User: The target is the bacterial molybdopterin synthase sulfur carrier subunit.

Target sequence: MTAQVTIRYFASLRETAGVPSESFTTAAANARELYEQLSHRYGFKLEEKHLKLSINRSYQPFESTIKSGDEIAFIPPVSGG

Starting antibody Fv, numbered sequentially along each chain: VH: EVQLVESGAEVKKPGSSVKVSCKASGDTSSSFAISWVRQAPGQGLEWMGGIDSVDDTTNYAQKFQGRVTITADESTSTAYMELSSLRSEDTAVYYCARVVLMFADDGGEFDVMDVWGQGTTVTVSS VL: QSALTQPASVSGSLGQSVTISCTGSSSDLRGNNYFSWYQQHPGKAPNLMIYDTNRASGVSNRFSGSKSGNTASLTISGLQAEDEADYYCSSQTKDDKWVFGGGTKLTVL

Predicted structure:
Amino acid sequence: MTAQVTIRYFASLRETAGVPSESFTTAAANARELYEQLSHRYGFKLEEKHLKLSINRSYQPFESTIKSGDEIAFIPPVSGG
Amino acid sequence: EVQLVESGAEVKKPGSSVKVSCKASGDTSSSFAISWVRQAPGQGLEWMGGIDSVDDTTNYAQKFQGRVTITADESTSTAYMELSSLRSEDTAVYYCARVVLMFADDGGEFDVMDVWGQGTTVTVSS
Amino acid sequence: QSALTQPASVSGSLGQSVTISCTGSSSDLRGNNYFSWYQQHPGKAPNLMIYDTNRASGVSNRFSGSKSGNTASLTISGLQAEDEADYYCSSQTKDDKWVFGGGTKLTVL
Repeated sequence: MTAQVTIRYFASLRETAGVPSESFTTAAANARELYEQLSHRYGFKLEEKHLKLSINRSYQPFESTIKSGDEIAFIPPVSGG
Repeated sequence: EVQLVESGAEVKKPGSSVKVSCKASGDTSSSFAISWVRQAPGQGLEWMGGIDSVDDTTNYAQKFQGRVTITADESTSTAYMELSSLRSEDTAVYYCARVVLMFADDGGEFDVMDVWGQGTTVTVSS
Repeated sequence: QSALTQPASVSGSLGQSVTISCTGSSSDLRGNNYFSWYQQHPGKAPNLMIYDTNRASGVSNRFSGSKSGNTASLTISGLQAEDEADYYCSSQTKDDKWVFGGGTKLTVL
């Protein structure tokens, strides 16, 4: 089963992906698997343990399931001032 | 649509404790983040602390460190704030507020308190 | 030092515009200068009006937010009687705490 989601990138993830956001079709069962897919695609260096996950603007654990229409954000550590 | 409903008003004696509940209802996520903000009569808003139920991480304002304990129960969508060693200066309305992520036009992100409970009046008197 | 500074009160006549300022001056605040504005009517809970420079859902387009450096401004145009309330700005610190300004009482004349 696949889901079509909107992914938002911030800070170093945005720089590495080269886009602020994208529509992405995935068979990932949860956000952890989704992040693994995106890490392979773009070469992300940040590990999950250093990220916050937002699904539809609510902070959620990486075990959270993914469904079509979700807006998913991976939030790296606070950017400098 | 999410609503936050707080427990009823409390009258307490100095030296005692109070525990206020904040139950989320409506179209809620399984995990949530809640802040507690109080307002003494005629005064402004004062942040006390908050919790993220994803990992039960708490953060407390320095002023309340050691007197406040904030907890969350995902199974009932309820957060709790307990304030101990009450003094007359703790007489206030205690609000809970849901914390959510927002996106700025410049591409950054930050949190806001988008939904507030109705407030719980706590009166501390002898 | 971590305080957000607002004027204690502002006033304006029906149909006019007013602007409420909020200045952060502490190094404890996040350097991104994201401020939010909350409206509070007497006896009621605060209500989110503006996040950074955007209106929250359901908020009238008479309310607008702007910023320059470490100063945010809430502008209310076409003042109506129901705009009479207290207004608070807020921001986060680097260690994920919250700070509120002292509040501004808006009086509509």

All structures and binding changes here are computed predictions, not laboratory measurements.

The first trial puts glycine in place of VH Ser31 and tryptophan in place of VH Leu101. Ser31 hydrogen-bonds through its backbone to target Gln60. Leu101 rests against target Arg57, Tyr59 and Ile75, and shares a backbone hydrogen bond with Arg57. What happens?

Model: The pair is predicted to bind far worse than the starting design, which remains the template for further edits. No reliable binding arrangement emerges, so the new contacts are unknown. Tryptophan may be too bulky here.

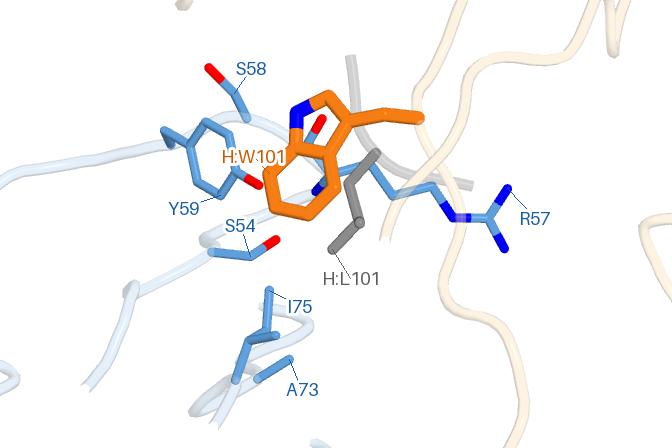
Tryptophan in place of VH Leu101 near target Arg57, Tyr59 and Ile75, with the old side chain gray, the new orange and the target blue. Here and below, any dashes link polar atoms that lie close in one sampled model; the text counts only contacts that most of the models share.

User: What about the same tryptophan with lysine in place of VH Ala33, which has no steady target contact?

Model: This is computed to be strongly unfavorable, again without a dependable placement. Suspicion falls on the shared tryptophan, though it is not isolated.

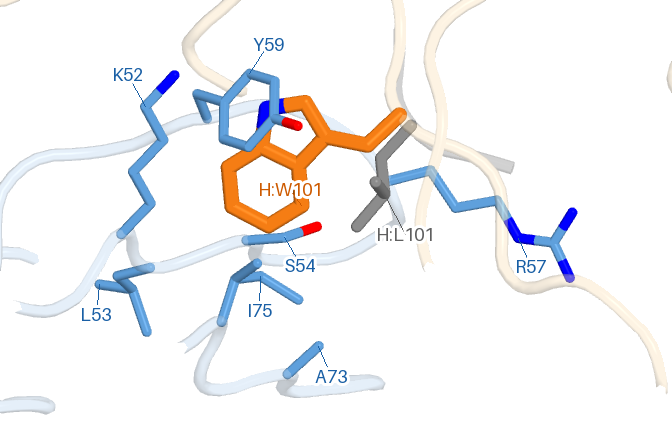
Tryptophan in place of VH Leu101, with target Lys52, Arg57, Tyr59 and Ile75.

User: And alanine in place of VH Ser31, beside target Gln60, with aspartate in place of VH Leu101, beside target Tyr59 and Ile75?

Model: These edits are expected to hurt badly. The complex is uncertain, but burying a charge against those largely nonpolar neighbors would probably be costly.

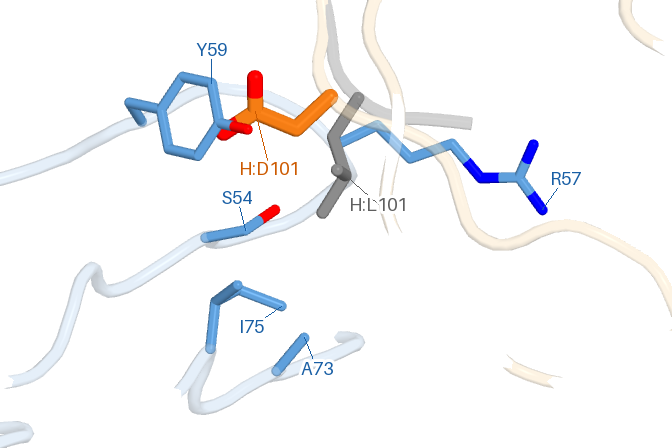
Aspartate in place of VH Leu101, with target Arg57, Tyr59 and Ile75.

User: Suppose tryptophan in place of VH Leu101 comes with serine in place of VH Gly108, which grazes target Phe10?

Model: That is predicted to impair binding severely, leaving no trustworthy contacts. Tryptophan fares poorly with three different partners, which strengthens the case that it does not fit.

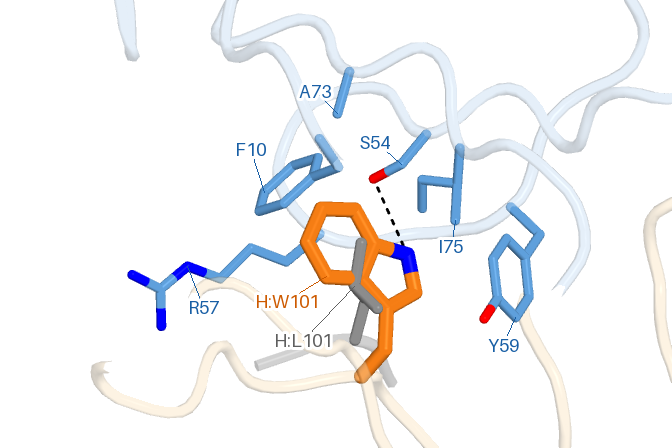
Tryptophan in place of VH Leu101, with target Phe10, Arg57, Tyr59 and Ile75.

User: How about asparagine in place of VH Ser31 and isoleucine in place of VH Leu101, at the contacts with target Gln60 and Arg57?

Model: The variant is predicted to bind much worse and cannot be placed reliably. Isoleucine is still hydrophobic but branches nearer the backbone, so leucine's shape may matter. The asparagine could also be responsible.

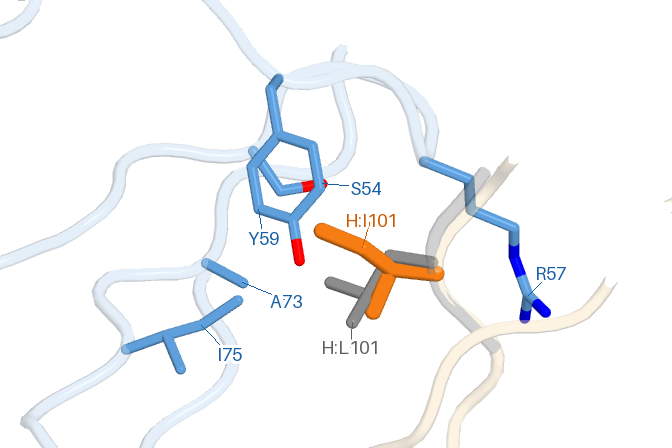
Isoleucine in place of VH Leu101, with target Arg57, Tyr59 and Ile75.

User: What of glutamate in place of VH Leu101, plus isoleucine in place of VH Ser30, which brushes target Gln60?

Model: Together they are computed to be highly unfavorable, with no credible arrangement on the target. Like aspartate, glutamate brings charge to a spot that seems to suit a nonpolar side chain.

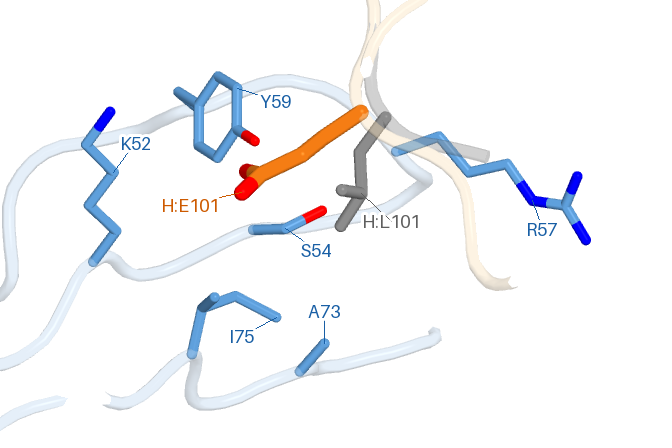
Glutamate in place of VH Leu101, with target Lys52, Arg57, Tyr59 and Ile75.

User: This trial has asparagine in place of VL Asp96 and phenylalanine in place of VL Trp98. Neither original residue steadily touches the target.

Model: The edits are expected to hurt greatly. Neither new residue makes steady contact. VL Lys94 gains contact with target Gly81, while VH Ser31 loses its hydrogen bond to target Gln60. The effect looks indirect, perhaps through altered support for the binding loops.

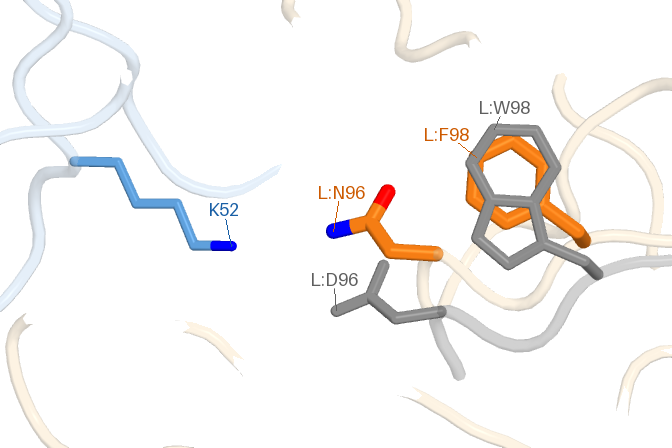
Asparagine in place of VL Asp96 and phenylalanine in place of VL Trp98, with target Lys52.

User: What about glycine in place of VH Ser29 and tyrosine in place of VH Asp111? Ser29 skims target Ser58 and Gln60, while Asp111 lies against target Tyr59 and hydrogen-bonds to it.

Model: This pair is predicted to impair binding sharply, and its placement is unresolved. A large ring may disrupt the short polar link to Tyr59, or glycine may loosen its loop.

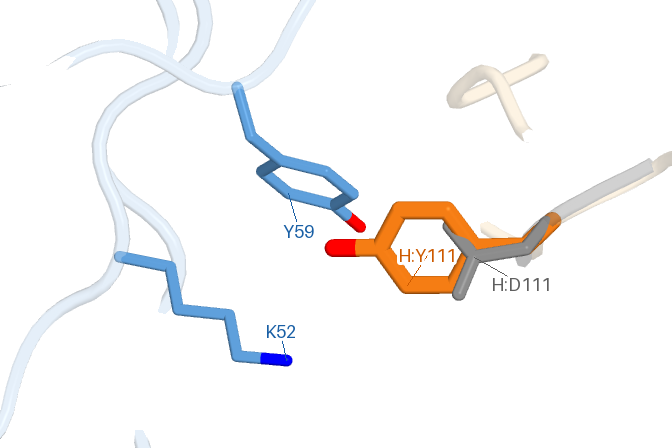
Tyrosine in place of VH Asp111, with target Lys52 and Tyr59.

User: Next come lysine in place of VH Ala33, which lacks steady contact, and tyrosine in place of VH Phe103, which touches target Arg8, Phe10, Arg57 and Ala73.

Model: This design is predicted to bind better and becomes the template. Tyr103 sits against target Arg8, Phe10 and Glu71, and VH Met102 gains contact with target Arg57. Lys33 reaches target Tyr59, though close to the like charge of target Lys52. The added packing may outweigh that repulsion, and tyrosine's hydroxyl may suit its polar surroundings, but neither edit can be credited alone.

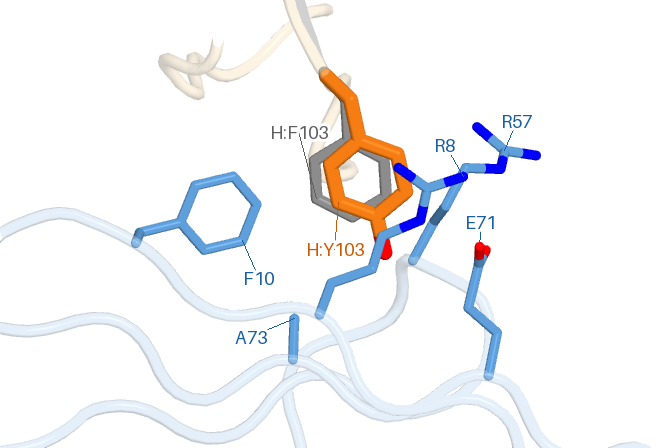
Tyrosine in place of VH Phe103, with target Arg8, Phe10, Arg57 and Glu71.

User: On that template, what about glycine in place of VH Ser31, the partner of target Gln60, and lysine in place of VL Asn32, which has no steady contact?

Model: The combination is computed to be very unfavorable. The binder shifts, and Gly31 only grazes target Ser58 through Pro61, without the hydrogen bond. VL Lys32 finds no steady partner, and VH Lys33 is no longer near target Lys52. Glycine's flexibility may unsettle the hold on Gln60.

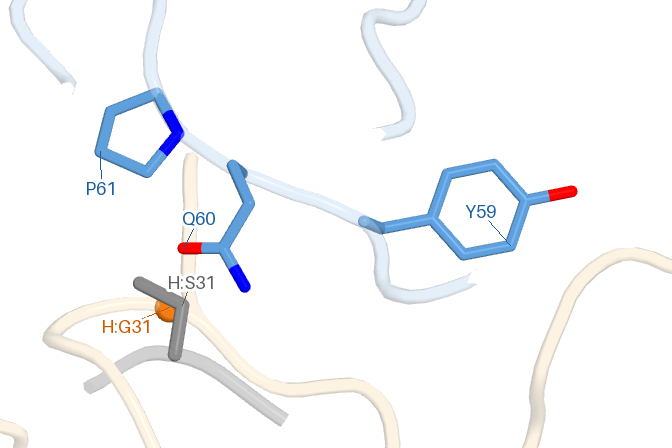
Glycine in place of VH Ser31, with target Tyr59, Gln60 and Pro61.

User: And leucine alone in place of VH Asp52, which lightly touches target Tyr59?

Model: It is predicted to improve binding and joins the template. Leu52 settles against Tyr59, probably because a nonpolar side chain suits the aromatic ring better than a carboxylate does.

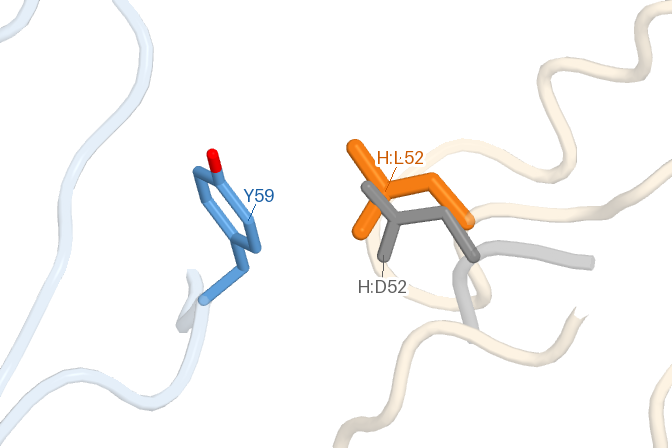
Leucine in place of VH Asp52, with target Tyr59.

User: What follows from asparagine in place of VH Ser29, which skims target Ser58 and Gln60, and glycine in place of VH Met102, which leans on target Arg57?

Model: The pair is expected to help, and both edits carry forward. Asn29 presses against Gln60, Gly102 has no steady contact, and VH Tyr103 gains a hydrogen bond to target Glu71. Glycine might let the loop position that tyrosine better, though the two contributions cannot be separated.

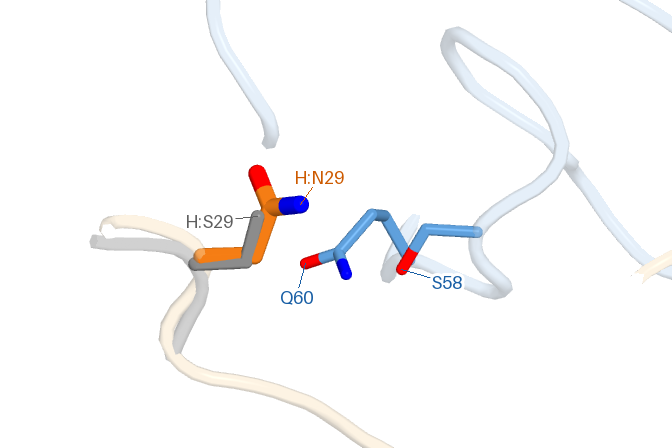
Asparagine in place of VH Ser29, with target Ser58 and Gln60.

User: How does leucine fare in place of VH Glu109, which lies against target Phe10 and Ile75?

Model: It is computed to be unfavorable, so glutamate stays. Leucine touches the same residues, while VL Arg30 loses contact with target Val78. The local contacts do not explain the decline.

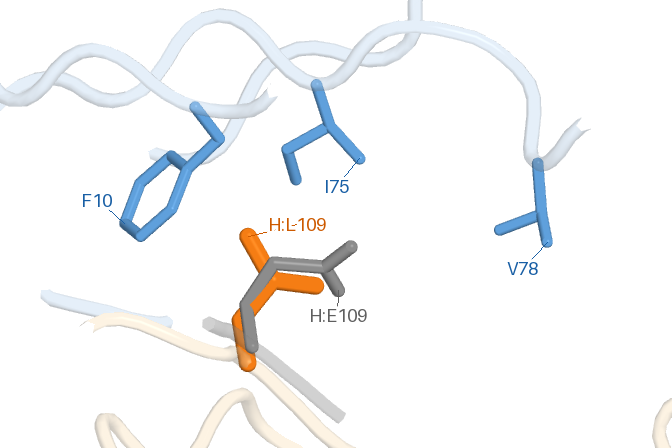
Leucine in place of VH Glu109, with target Phe10, Ile75 and Val78.

User: Consider asparagine in place of VH Ser30, which brushes target Gln60, and glycine in place of VL Arg30, which rests on target Val78.

Model: Predicted binding is about the same, and the template stands. VH Asn30 still only brushes Gln60, and VL Gly30 gives up Val78, suggesting that contact is dispensable.

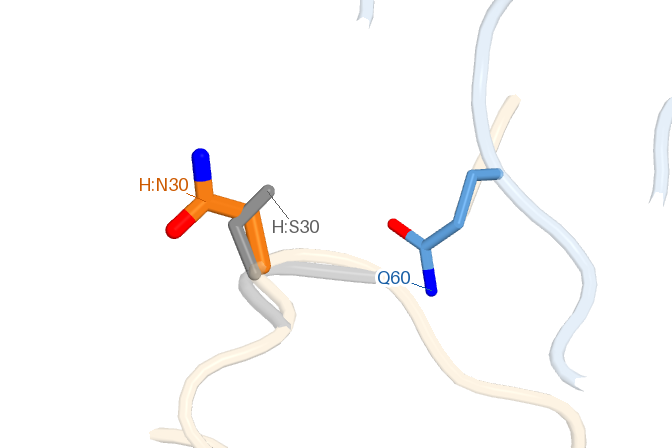
Asparagine in place of VH Ser30, with target Gln60.

User: What about lysine in place of that VL Arg30, with aspartate in place of VH Tyr103, which touches target Arg8, Phe10 and Arg57 and hydrogen-bonds to Glu71?

Model: The variant is predicted to bind worse. Asp103 forms salt bridges with Arg8 and Arg57 but loses Phe10 and Glu71, and VL Lys30 scarcely reaches target Val78. VH Leu101 picks up target Phe10, and the VH Gly102 backbone hydrogen-bonds to target Arg57. Since VL Arg30 seems dispensable, the likelier cause is losing tyrosine's ring and hydroxyl.

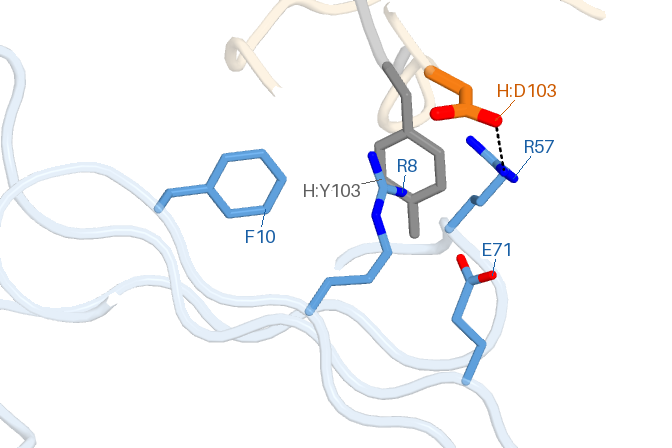
Aspartate in place of VH Tyr103, with target Arg8, Phe10, Arg57 and Glu71.

User: And glycine in place of VH Ser30 with tyrosine in place of VH Phe32? The originals lightly touch target Gln60 and Tyr59, respectively.

Model: These edits are expected to hurt and are not kept. Gly30 grazes target Ser58 and Gln60, and Tyr32 lies against target Tyr59, Gln60 and Pro61. However, VH Asn29 and Ser31 lose their hold on Gln60, including the backbone hydrogen bond. The new packing may displace more useful contacts.

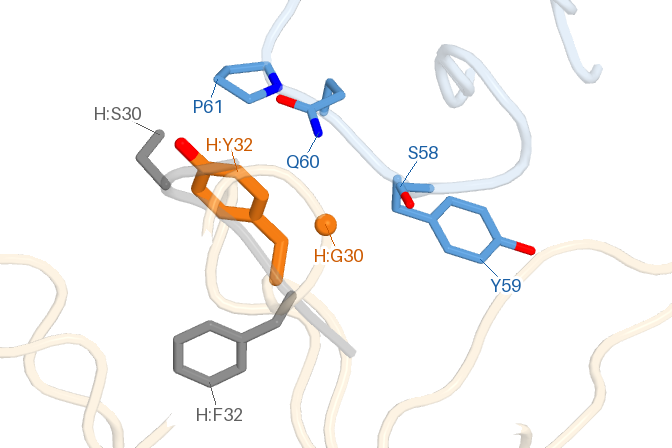
Tyrosine in place of VH Phe32 and glycine in place of VH Ser30, with target Ser58 through Pro61.

User: Which design is best overall?

Model: The template from the twelfth trial, which is predicted to bind far better than the start, with a confidently modelled interface. It carries VH Asn29, Lys33, Leu52, Gly102 and Tyr103, and VL is unchanged.

Its sequence: VH: EVQLVESGAEVKKPGSSVKVSCKASGDTNSSFKISWVRQAPGQGLEWMGGILSVDDTTNYAQKFQGRVTITADESTSTAYMELSSLRSEDTAVYYCARVVLGYADDGGEFDVMDVWGQGTTVTVSS VL: QSALTQPASVSGSLGQSVTISCTGSSSDLRGNNYFSWYQQHPGKAPNLMIYDTNRASGVSNRFSGSKSGNTASLTISGLQAEDEADYYCSSQTKDDKWVFGGGTKLTVL

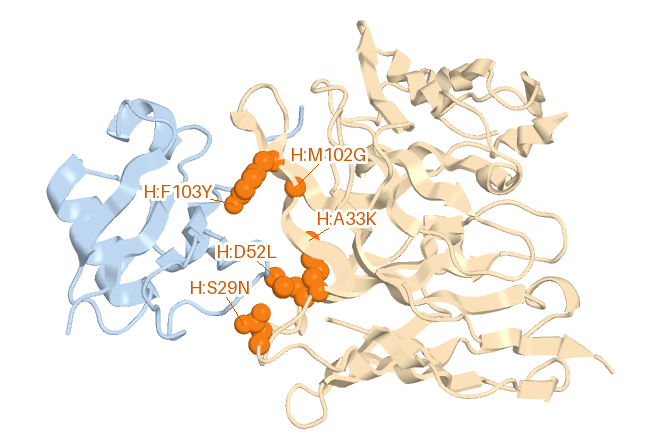
The whole final complex, with the target pale blue, the binder pale orange and side chains that differ from the start as orange spheres.

User: What does this target want from a binder?

Model: The predictions favor an interface carried mainly by VH. Leu101 fits against target Ser54, Arg57 and Ile75 and pairs with the Arg57 backbone. VH position 103 suits an aromatic ring beside target Arg8 and Phe10, with tyrosine's hydroxyl reaching Glu71. Target Tyr59 favors nonpolar packing from VH Leu52, the only gain traced to a single edit, alongside VH Lys33 and a hydrogen bond from VH Asp111. Small polar residues at VH 29 and 31 hold target Gln60.

Although much of the evidence comes from paired edits, the predictions argue against bulk, charge or altered branching at VH 101, trading the VH 103 ring for salt bridges, and disturbing the backbone bond to target Gln60. They also favor keeping VH Glu109 and Asp111, and leaving the VL Asp96 and Trp98 pair intact even though it makes no steady target contact.